Target, a DUF5615 domain-containing protein from Alphaproteobacteria: MSRRKSSIPFFTDNDVPDDVGRFLWDSGHDVTRLRDVMLDSSADPVVAAACRQQGLVLITHNVKHFRAIVRDHEVTRGQVDTLNRIEMGCKQIRSKARMEAALSLIEAEWARAEAQKTGMRIWIGDEVIRIHR

Starting nanobody (VHH): QLQLVESGGGLVQPGGSLRLSCEASGFSFNFYGAGWYRQAPGKQRELVAYINILGSPSYADSVKGRFTISRDNAKNTVYLQMNSLRPEDTAIYYCAKEEKGYDGDASWYWGKGTPVTVSS

Predicted structure:
Amino acid sequence: MSRRKSSIPFFTDNDVPDDVGRFLWDSGHDVTRLRDVMLDSSADPVVAAACRQQGLVLITHNVKHFRAIVRDHEVTRGQVDTLNRIEMGCKQIRSKARMEAALSLIEAEWARAEAQKTGMRIWIGDEVIRIHR
Amino acid sequence: QLQLVESGGGLVQPGGSLRLSCEASGFSFNFYGAGWYRQAPGKQRELVAYINILGSPSYADSVKGRFTISRDNAKNTVYLQMNSLRPEDTAIYYCAKEEKGYDGDASWYWGKGTPVTVSS
């Protein structure tokens, strides 16, 4: 079925290869690279907060660090964090191929998350794609 | 239908203040950089203030310390607070949405403009 997609506002961390962002942009989505808009001294919690405030979908290979940031935010606020994110748990060299494999699923999950006003969290490994709800 | 509607312009004495507003419809302003440009008669349109997608502002040297750009994503609106206005600030002020291509030069979608006259 040919899907008419709505644009997803992706935001790529510096550890995400540029061919991933290029692929997503060529597929009709918005893509902002961290290095184009971030001060050199900006910390990952500031990035997470900005993405959260602006409704952006963070893509990162730094999975453990951002999970810790999210956990700390949830503890401090006493409620579930809704940072939209794609966690790249695959080897960096495979990032584009894995994103190509995941894109249809990401698009469907985004539509669901927007309709239900819940966050979107997807983990992309070398062999498996997981949606965390 | 994408629209940018500026308001808040007018006639003001030197040293006065104005607050310009730019309300967007047809898209979510928070996913884009936003700016204010101005064009005086017989001059090229020049960037006055810019606020990136993360909320970091930047300014032309001629307005630093006097003008402040901000955004209110809940109202889908970008503002320009202009203080200590001078006659040389007289121009049509345009709200602009950044239409950045991937890896490419920024391009802009423009509002209709709101005139500001600073005169005794």

The site spanned helices, strands and loops of the target. In the starting complex, the nanobody's CDR1 lay against target Pro9, Asp30 and the stretch from Gln54 to Leu56. CDR2 covered a hydrophobic patch that included target Phe11, Val37 and Ala50, while CDR3 met a more charged surface, where target Trp25 sat among Arg22, Arg33 and Asp36.

Residues are numbered sequentially along each chain, without an antibody scheme. All structures and binding effects were predicted computationally, and experiments might tell a different story. Each candidate was made from, and compared with, the best design up to that point, called the working design.

## Candidate 1

Tyr102Arg, in CDR3, was predicted to destabilize the complex. The tyrosine had hydrogen-bonded to the backbone of target Asp18 and rested against target Gly21, Arg22, Trp25, Val31 and Arg33. No reliable binding arrangement emerged with arginine, perhaps because a well-packed ring gave way to a positive charge near two target arginines. The starting design was kept.

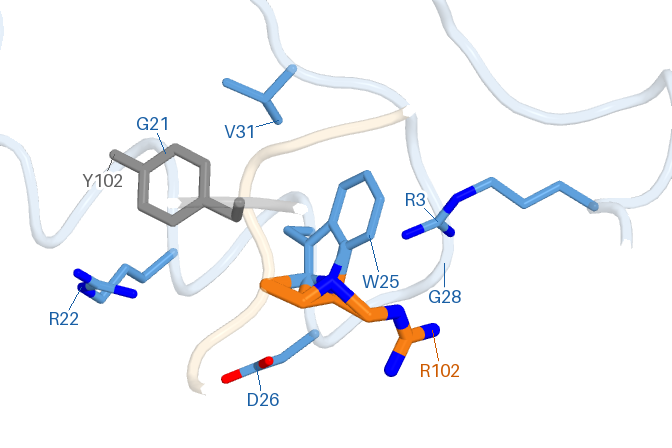
Tyr102Arg, with the old side chain in gray, the new one in orange, and target residues including Arg22, Trp25 and Asp26 in blue. The close-ups each come from a single predicted structure, whose polar contacts are dashed; the description keeps to bonds found in a majority of the models.

## Candidate 2

The CDR2 swap Asn52Phe destabilized the modelled complex and was dropped. Asn52 had formed a hydrogen bond to the backbone of target Val37. A phenyl ring cannot make that bond and needs more room, which may be why this variant could not be placed with confidence.

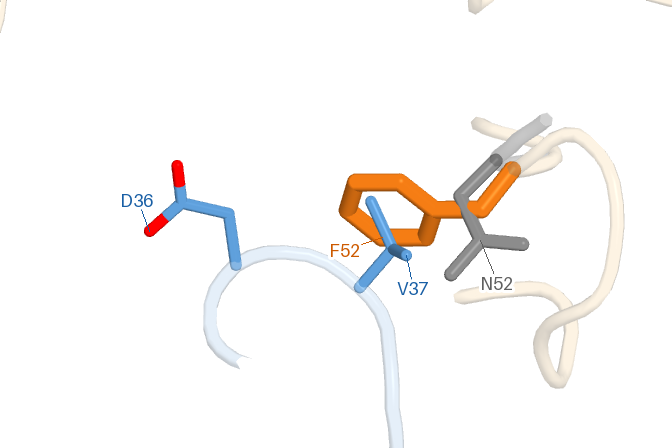
Asn52Phe, overlaid on the earlier design's pose, beside target Asp36 and Val37.

## Candidate 3

Phe31Tyr, in CDR1, was predicted to stabilize the complex greatly, and it entered the working design. Phe31 had contacted target Pro9, Gly55 and Leu56, and tyrosine stayed against the first two. Elsewhere, the nanobody's framework residue Asn73 gained a hydrogen bond to the backbone of target Gln53. The added hydroxyl had no evident partner, so the contacts did not fully explain so large an effect, although the nanobody may have settled a little differently.

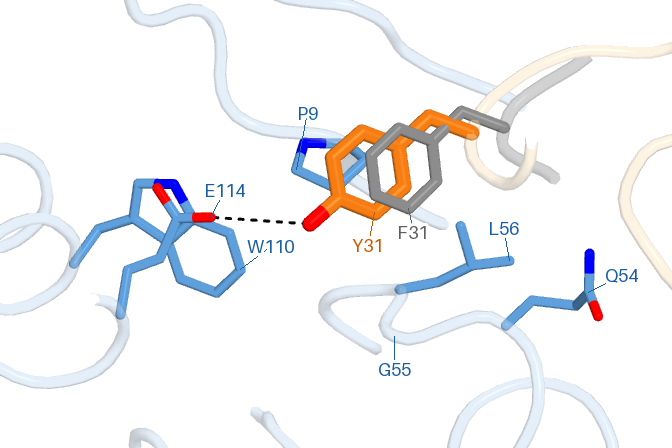
Phe31Tyr with target Pro9, Gln54, Gly55, Leu56, Trp110 and Glu114.

## Candidate 4

Strong destabilization was predicted for Gly101Val + Tyr102Asp, and neither CDR3 swap was kept. Gly101 had only grazed target Trp25, whereas Tyr102 had packed extensively. The variant's position on the target was uncertain. Valine may have restricted the loop, and aspartate offers little packing surface, but their effects could not be separated.

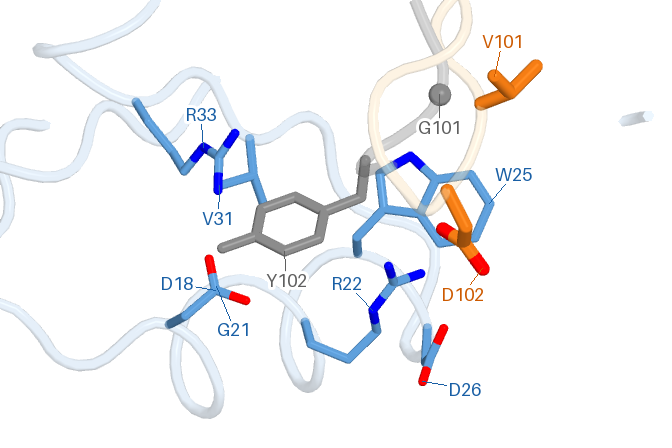
Gly101Val + Tyr102Asp, overlaid on the earlier design's pose, near target Arg22, Trp25 and Arg33.

## Candidate 5

Tyr31Thr sharply destabilized the computed complex, so tyrosine stayed. Its ring had lain against target Pro9 and Gly55, a surface that the short, branched threonine probably could not cover. The new contacts were too uncertain to interpret.

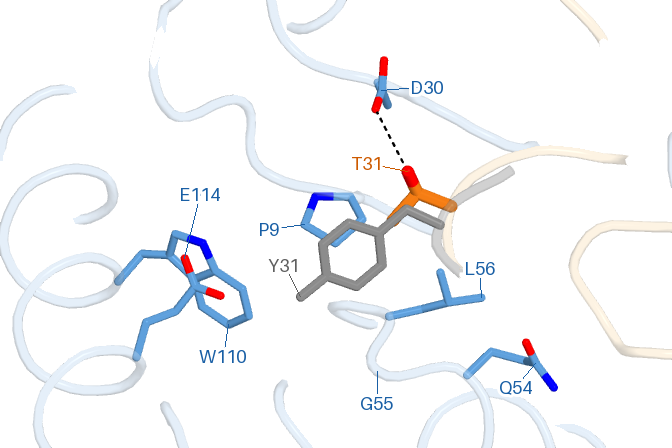
Tyr31Thr among target residues including Pro9, Gly55 and Leu56.

## Candidate 6

Leu54Phe + Tyr102Gln, spanning CDR2 and CDR3, was predicted to destabilize the complex severely and was set aside. Leu54 had nestled against target Phe11, Val37, Met38 and Ala50, where a rigid, larger ring might fit poorly. Glutamine, meanwhile, lacked the aromatic face that Tyr102 had offered the target. With no dependable structure for the pair, neither swap could be singled out.

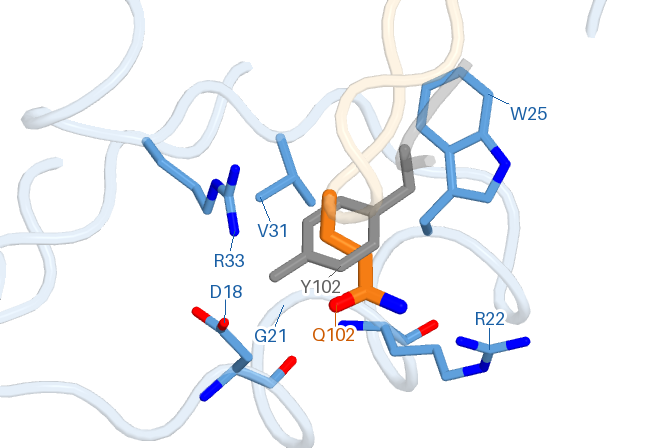
The Tyr102Gln swap with target Asp18, Gly21, Arg22, Trp25, Val31 and Arg33.

## Candidate 7

With Ser58Thr + Glu98Ser, the prediction was a large destabilization, and the working design stood. Neither Ser58 in CDR2 nor Glu98 in CDR3 had touched the target consistently, yet the variant had no well-defined binding mode. Direct contacts did not explain this, though an effect on loop shape was possible.

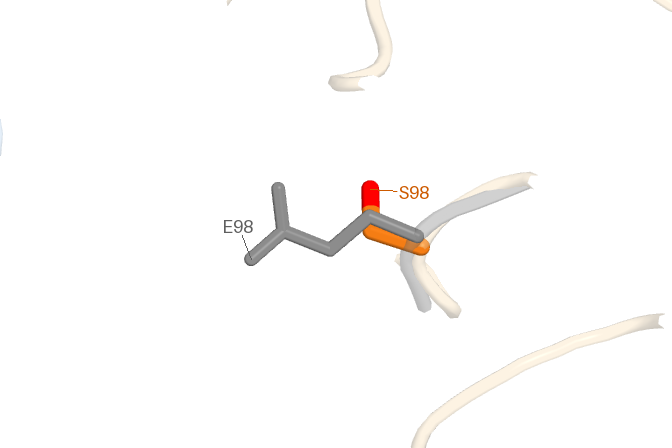
The Glu98Ser swap, overlaid on the earlier design's pose, with no target residue near enough to draw.

## Candidate 8

Tyr102Val was expected to destabilize the complex markedly and was not retained. Valine is hydrophobic, but it cannot hydrogen-bond to the backbone of target Asp18 as the tyrosine side chain had. It was probably also too short to lie along target Arg22 and Trp25, although its placement remained unresolved.

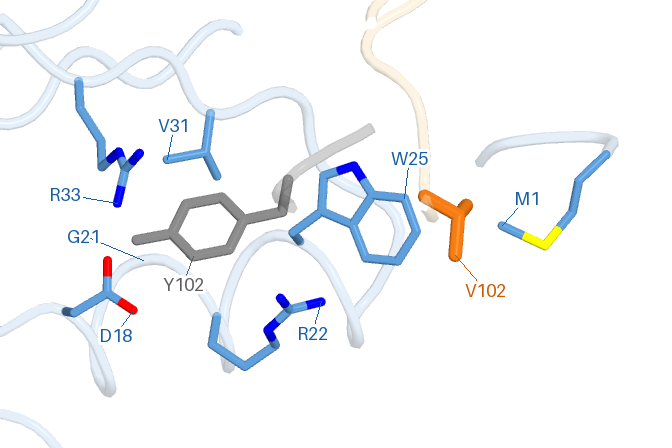
Tyr102Val, overlaid on the earlier design's pose, near target Asp18, Arg22 and Trp25.

## Candidate 9

Tyr102Arg, now made alongside binder Tyr31, was predicted to stabilize the complex and was carried forward. Arginine gave up the bond to target Asp18 and some of the ring's packing, but it still lay along target Arg22 and Trp25 and formed a salt bridge with target Asp26. That pairing plausibly offset the nearby like charge of Arg22.

Other contacts shifted too. Binder Lys100 gained a backbone hydrogen bond to target Trp25, and binder Asn52 packed against target Val37. Binder Ile53 met target Phe11 but lost a backbone hydrogen bond to target Gln54. Only binder position 31 distinguished this sequence from candidate 1, so the value of arginine appeared to depend on how the rest of the nanobody was seated.

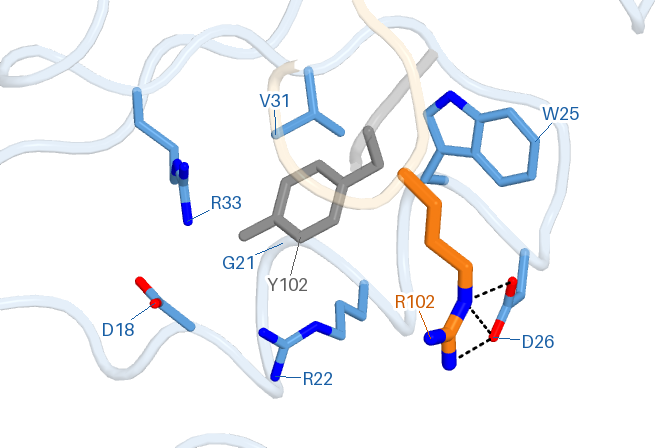
Tyr102Arg with target residues including Arg22, Trp25 and Asp26.

## Candidate 10

Tyr109Phe left the predicted stability essentially unchanged and was not adopted. Neither ring made a lasting target contact from this CDR3 position, consistent with the hydroxyl contributing little to the interface.

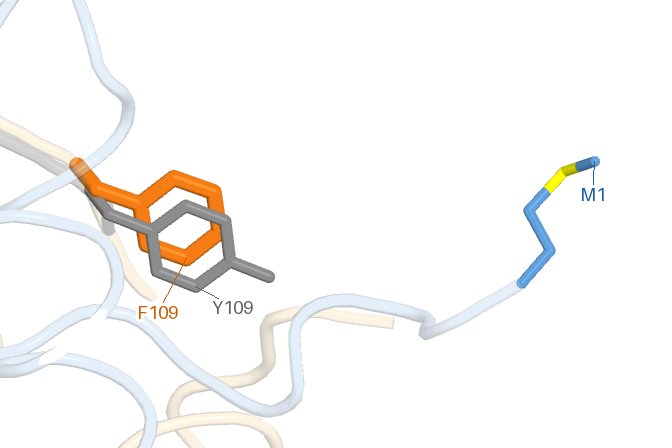
Tyr109Phe with target Met1.

## Candidate 11

Asn30Arg + Arg102Tyr greatly destabilized the modelled complex and was discarded. In CDR1, Asn30 had made hydrogen bonds with target Gln54 that involved the backbones of both residues, while Arg102 had paired with target Asp26. The variant gave no trustworthy structure. Its loss seemed larger than simply undoing candidate 9 would cause, suggesting that a long, charged side chain suited position 30 poorly.

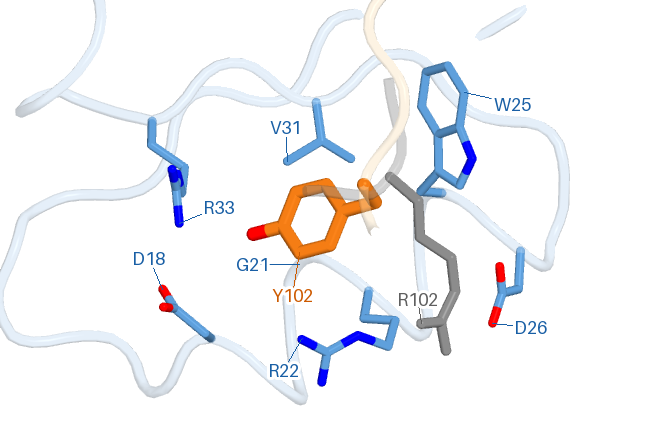
The Arg102Tyr swap near target Arg22, Trp25 and Asp26.

## Candidate 12

Stabilization was predicted for Gly55Ser + Ser56Phe, and both CDR2 swaps joined the working design. Gly55 had made no persistent contact, whereas serine hydrogen-bonded to target Gln54. Ser56 had merely brushed target Leu39, whereas phenylalanine packed against target Leu39 and Val46, extending the hydrophobic area under the loop. Either or both could have supplied the gain, since neither was tested alone.

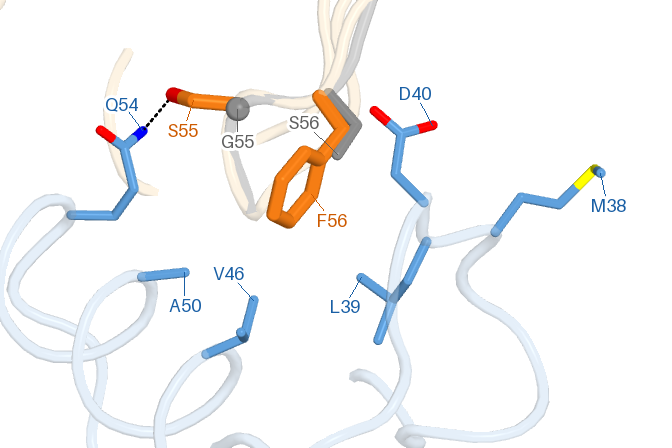
Gly55Ser + Ser56Phe with target residues including Leu39, Val46 and Gln54.

## Candidate 13

Tyr32Arg, in CDR1, was predicted to destabilize the complex strongly and was rejected. Tyr32 had both packed against and hydrogen-bonded to target Asp30, and arginine replaced these contacts with a salt bridge. At the same time, binder Asn30 lost its hydrogen bonds with target Gln54, and binder Tyr31 traded target Gly55 for Leu56. The charge pair apparently came at the cost of the neighbouring residues' fit.

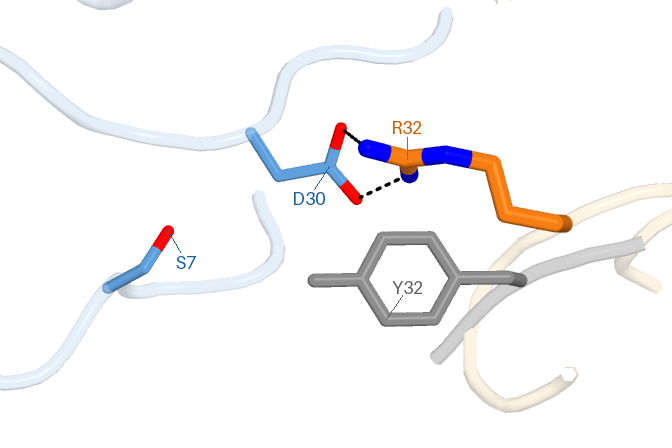
Tyr32Arg beside target Ser7 and Asp30.

## Candidate 14

The reversal Tyr31Phe brought a large predicted destabilization, so tyrosine remained. Tyr31 had sat against target Pro9 and Gly55, and without its hydroxyl the nanobody could not be positioned reliably. This agreed with candidate 3 that an aromatic ring alone was no substitute, though the hydroxyl's role remained unexplained.

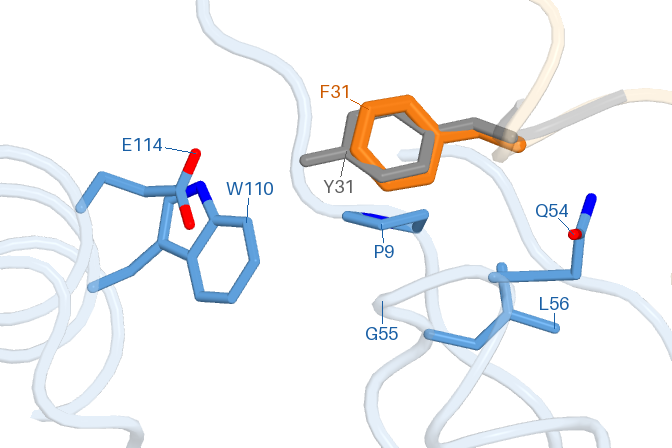
Tyr31Phe, overlaid on the earlier design's pose, near target Pro9, Gly55, Trp110 and Glu114.

## Candidate 15

Asn52Val + Arg102Tyr heavily destabilized the computed complex and was not pursued. Asn52 had rested on target Val37 and by this stage hydrogen-bonded to the backbone of target Met38. Valine's side chain could not supply that bond, nor could tyrosine form the salt bridge to target Asp26. Both losses may have mattered, but the variant's geometry was uncertain.

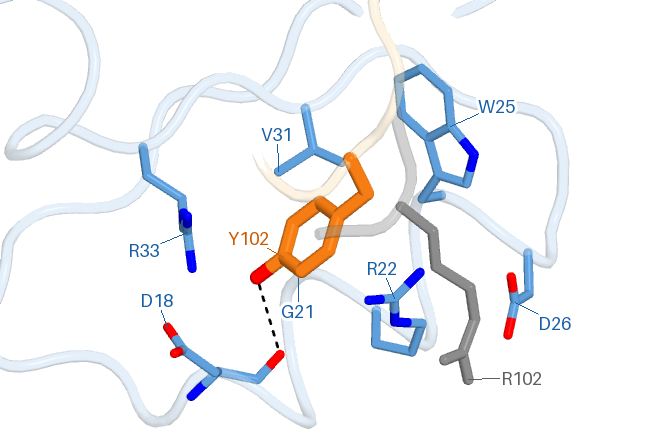
The Arg102Tyr swap with target residues including Asp18, Trp25 and Asp26.

## Candidate 16

Arg102Tyr alone was predicted to destabilize the complex, and arginine was retained. Tyrosine recovered its earlier packing and its bond to the backbone of target Asp18, and binder Asn73 bonded to the backbone of target Gln53. These gains apparently did not repay the loss of the salt bridge to target Asp26. Binder Tyr32 also stopped packing against target Asp30, and binder Lys100 and Asp103 lost backbone hydrogen bonds to target Trp25 and Arg33, respectively. The penalty was smaller than in candidate 15, implying that Asn52Val had carried its own cost.

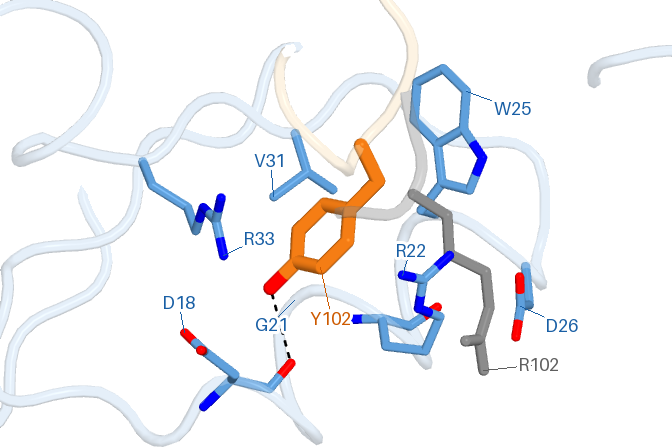
Arg102Tyr among target residues including Asp18, Arg22, Trp25, Asp26 and Arg33.

## Candidate 17

For Asp103Thr, in CDR3, the predicted destabilization was severe, and the swap was left out. Asp103 had formed a salt bridge with target Arg22 and a backbone hydrogen bond to target Arg33. Neutral threonine could not keep the charge pair, which may also have eased repulsion between target Arg22 and binder Arg102. No credible bound arrangement was obtained to check this.

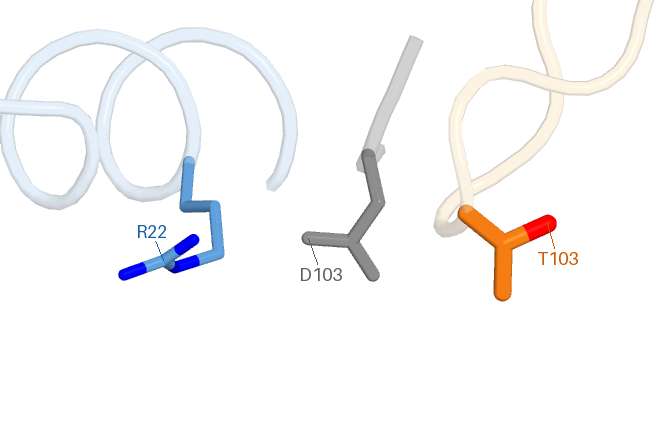
Asp103Thr, overlaid on the earlier design's pose, beside target Arg22.

## Resulting design and interface preferences

Candidate 12 was the best overall: QLQLVESGGGLVQPGGSLRLSCEASGFSFNYYGAGWYRQAPGKQRELVAYINILSFPSYADSVKGRFTISRDNAKNTVYLQMNSLRPEDTAIYYCAKEEKGRDGDASWYWGKGTPVTVSS

It carried Phe31Tyr + Gly55Ser + Ser56Phe + Tyr102Arg, which together were predicted to stabilize the complex greatly relative to the start.

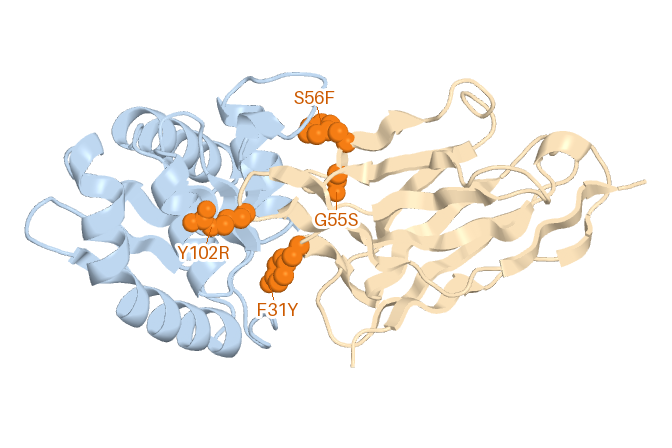
The whole final complex, with the target in pale blue, the nanobody in pale orange and the side chains that differ from the start as orange spheres.

In CDR1, the predictions favored Tyr31 against target Pro9 and Gly55, and Tyr32 against target Asp30, with binder Asn30 hydrogen-bonded to target Gln54. In CDR2, they favored a small polar Asn52 able to bond to the target backbone. The preferred design also spread hydrophobic Ile53, Leu54 and Phe56 over the target patch around Phe11, Val37, Leu39 and Val46, while binder Ser55 and Asn73 bonded to target Gln54, although these positions were not tested individually.

In CDR3, the predictions favored complementary charges, with Asp103 facing target Arg22 and Arg102 reaching along target Trp25 to Asp26. Arginine outperformed tyrosine there only when binder Tyr31 was present. The predictions disfavored phenylalanine or threonine at binder position 31, arginine at 32, hydrophobic replacements at 52, valine at 102 and threonine in place of the acid at 103. They also argued for caution at positions 58 and 98, where a paired change was costly even though neither residue had held a steady contact with the target.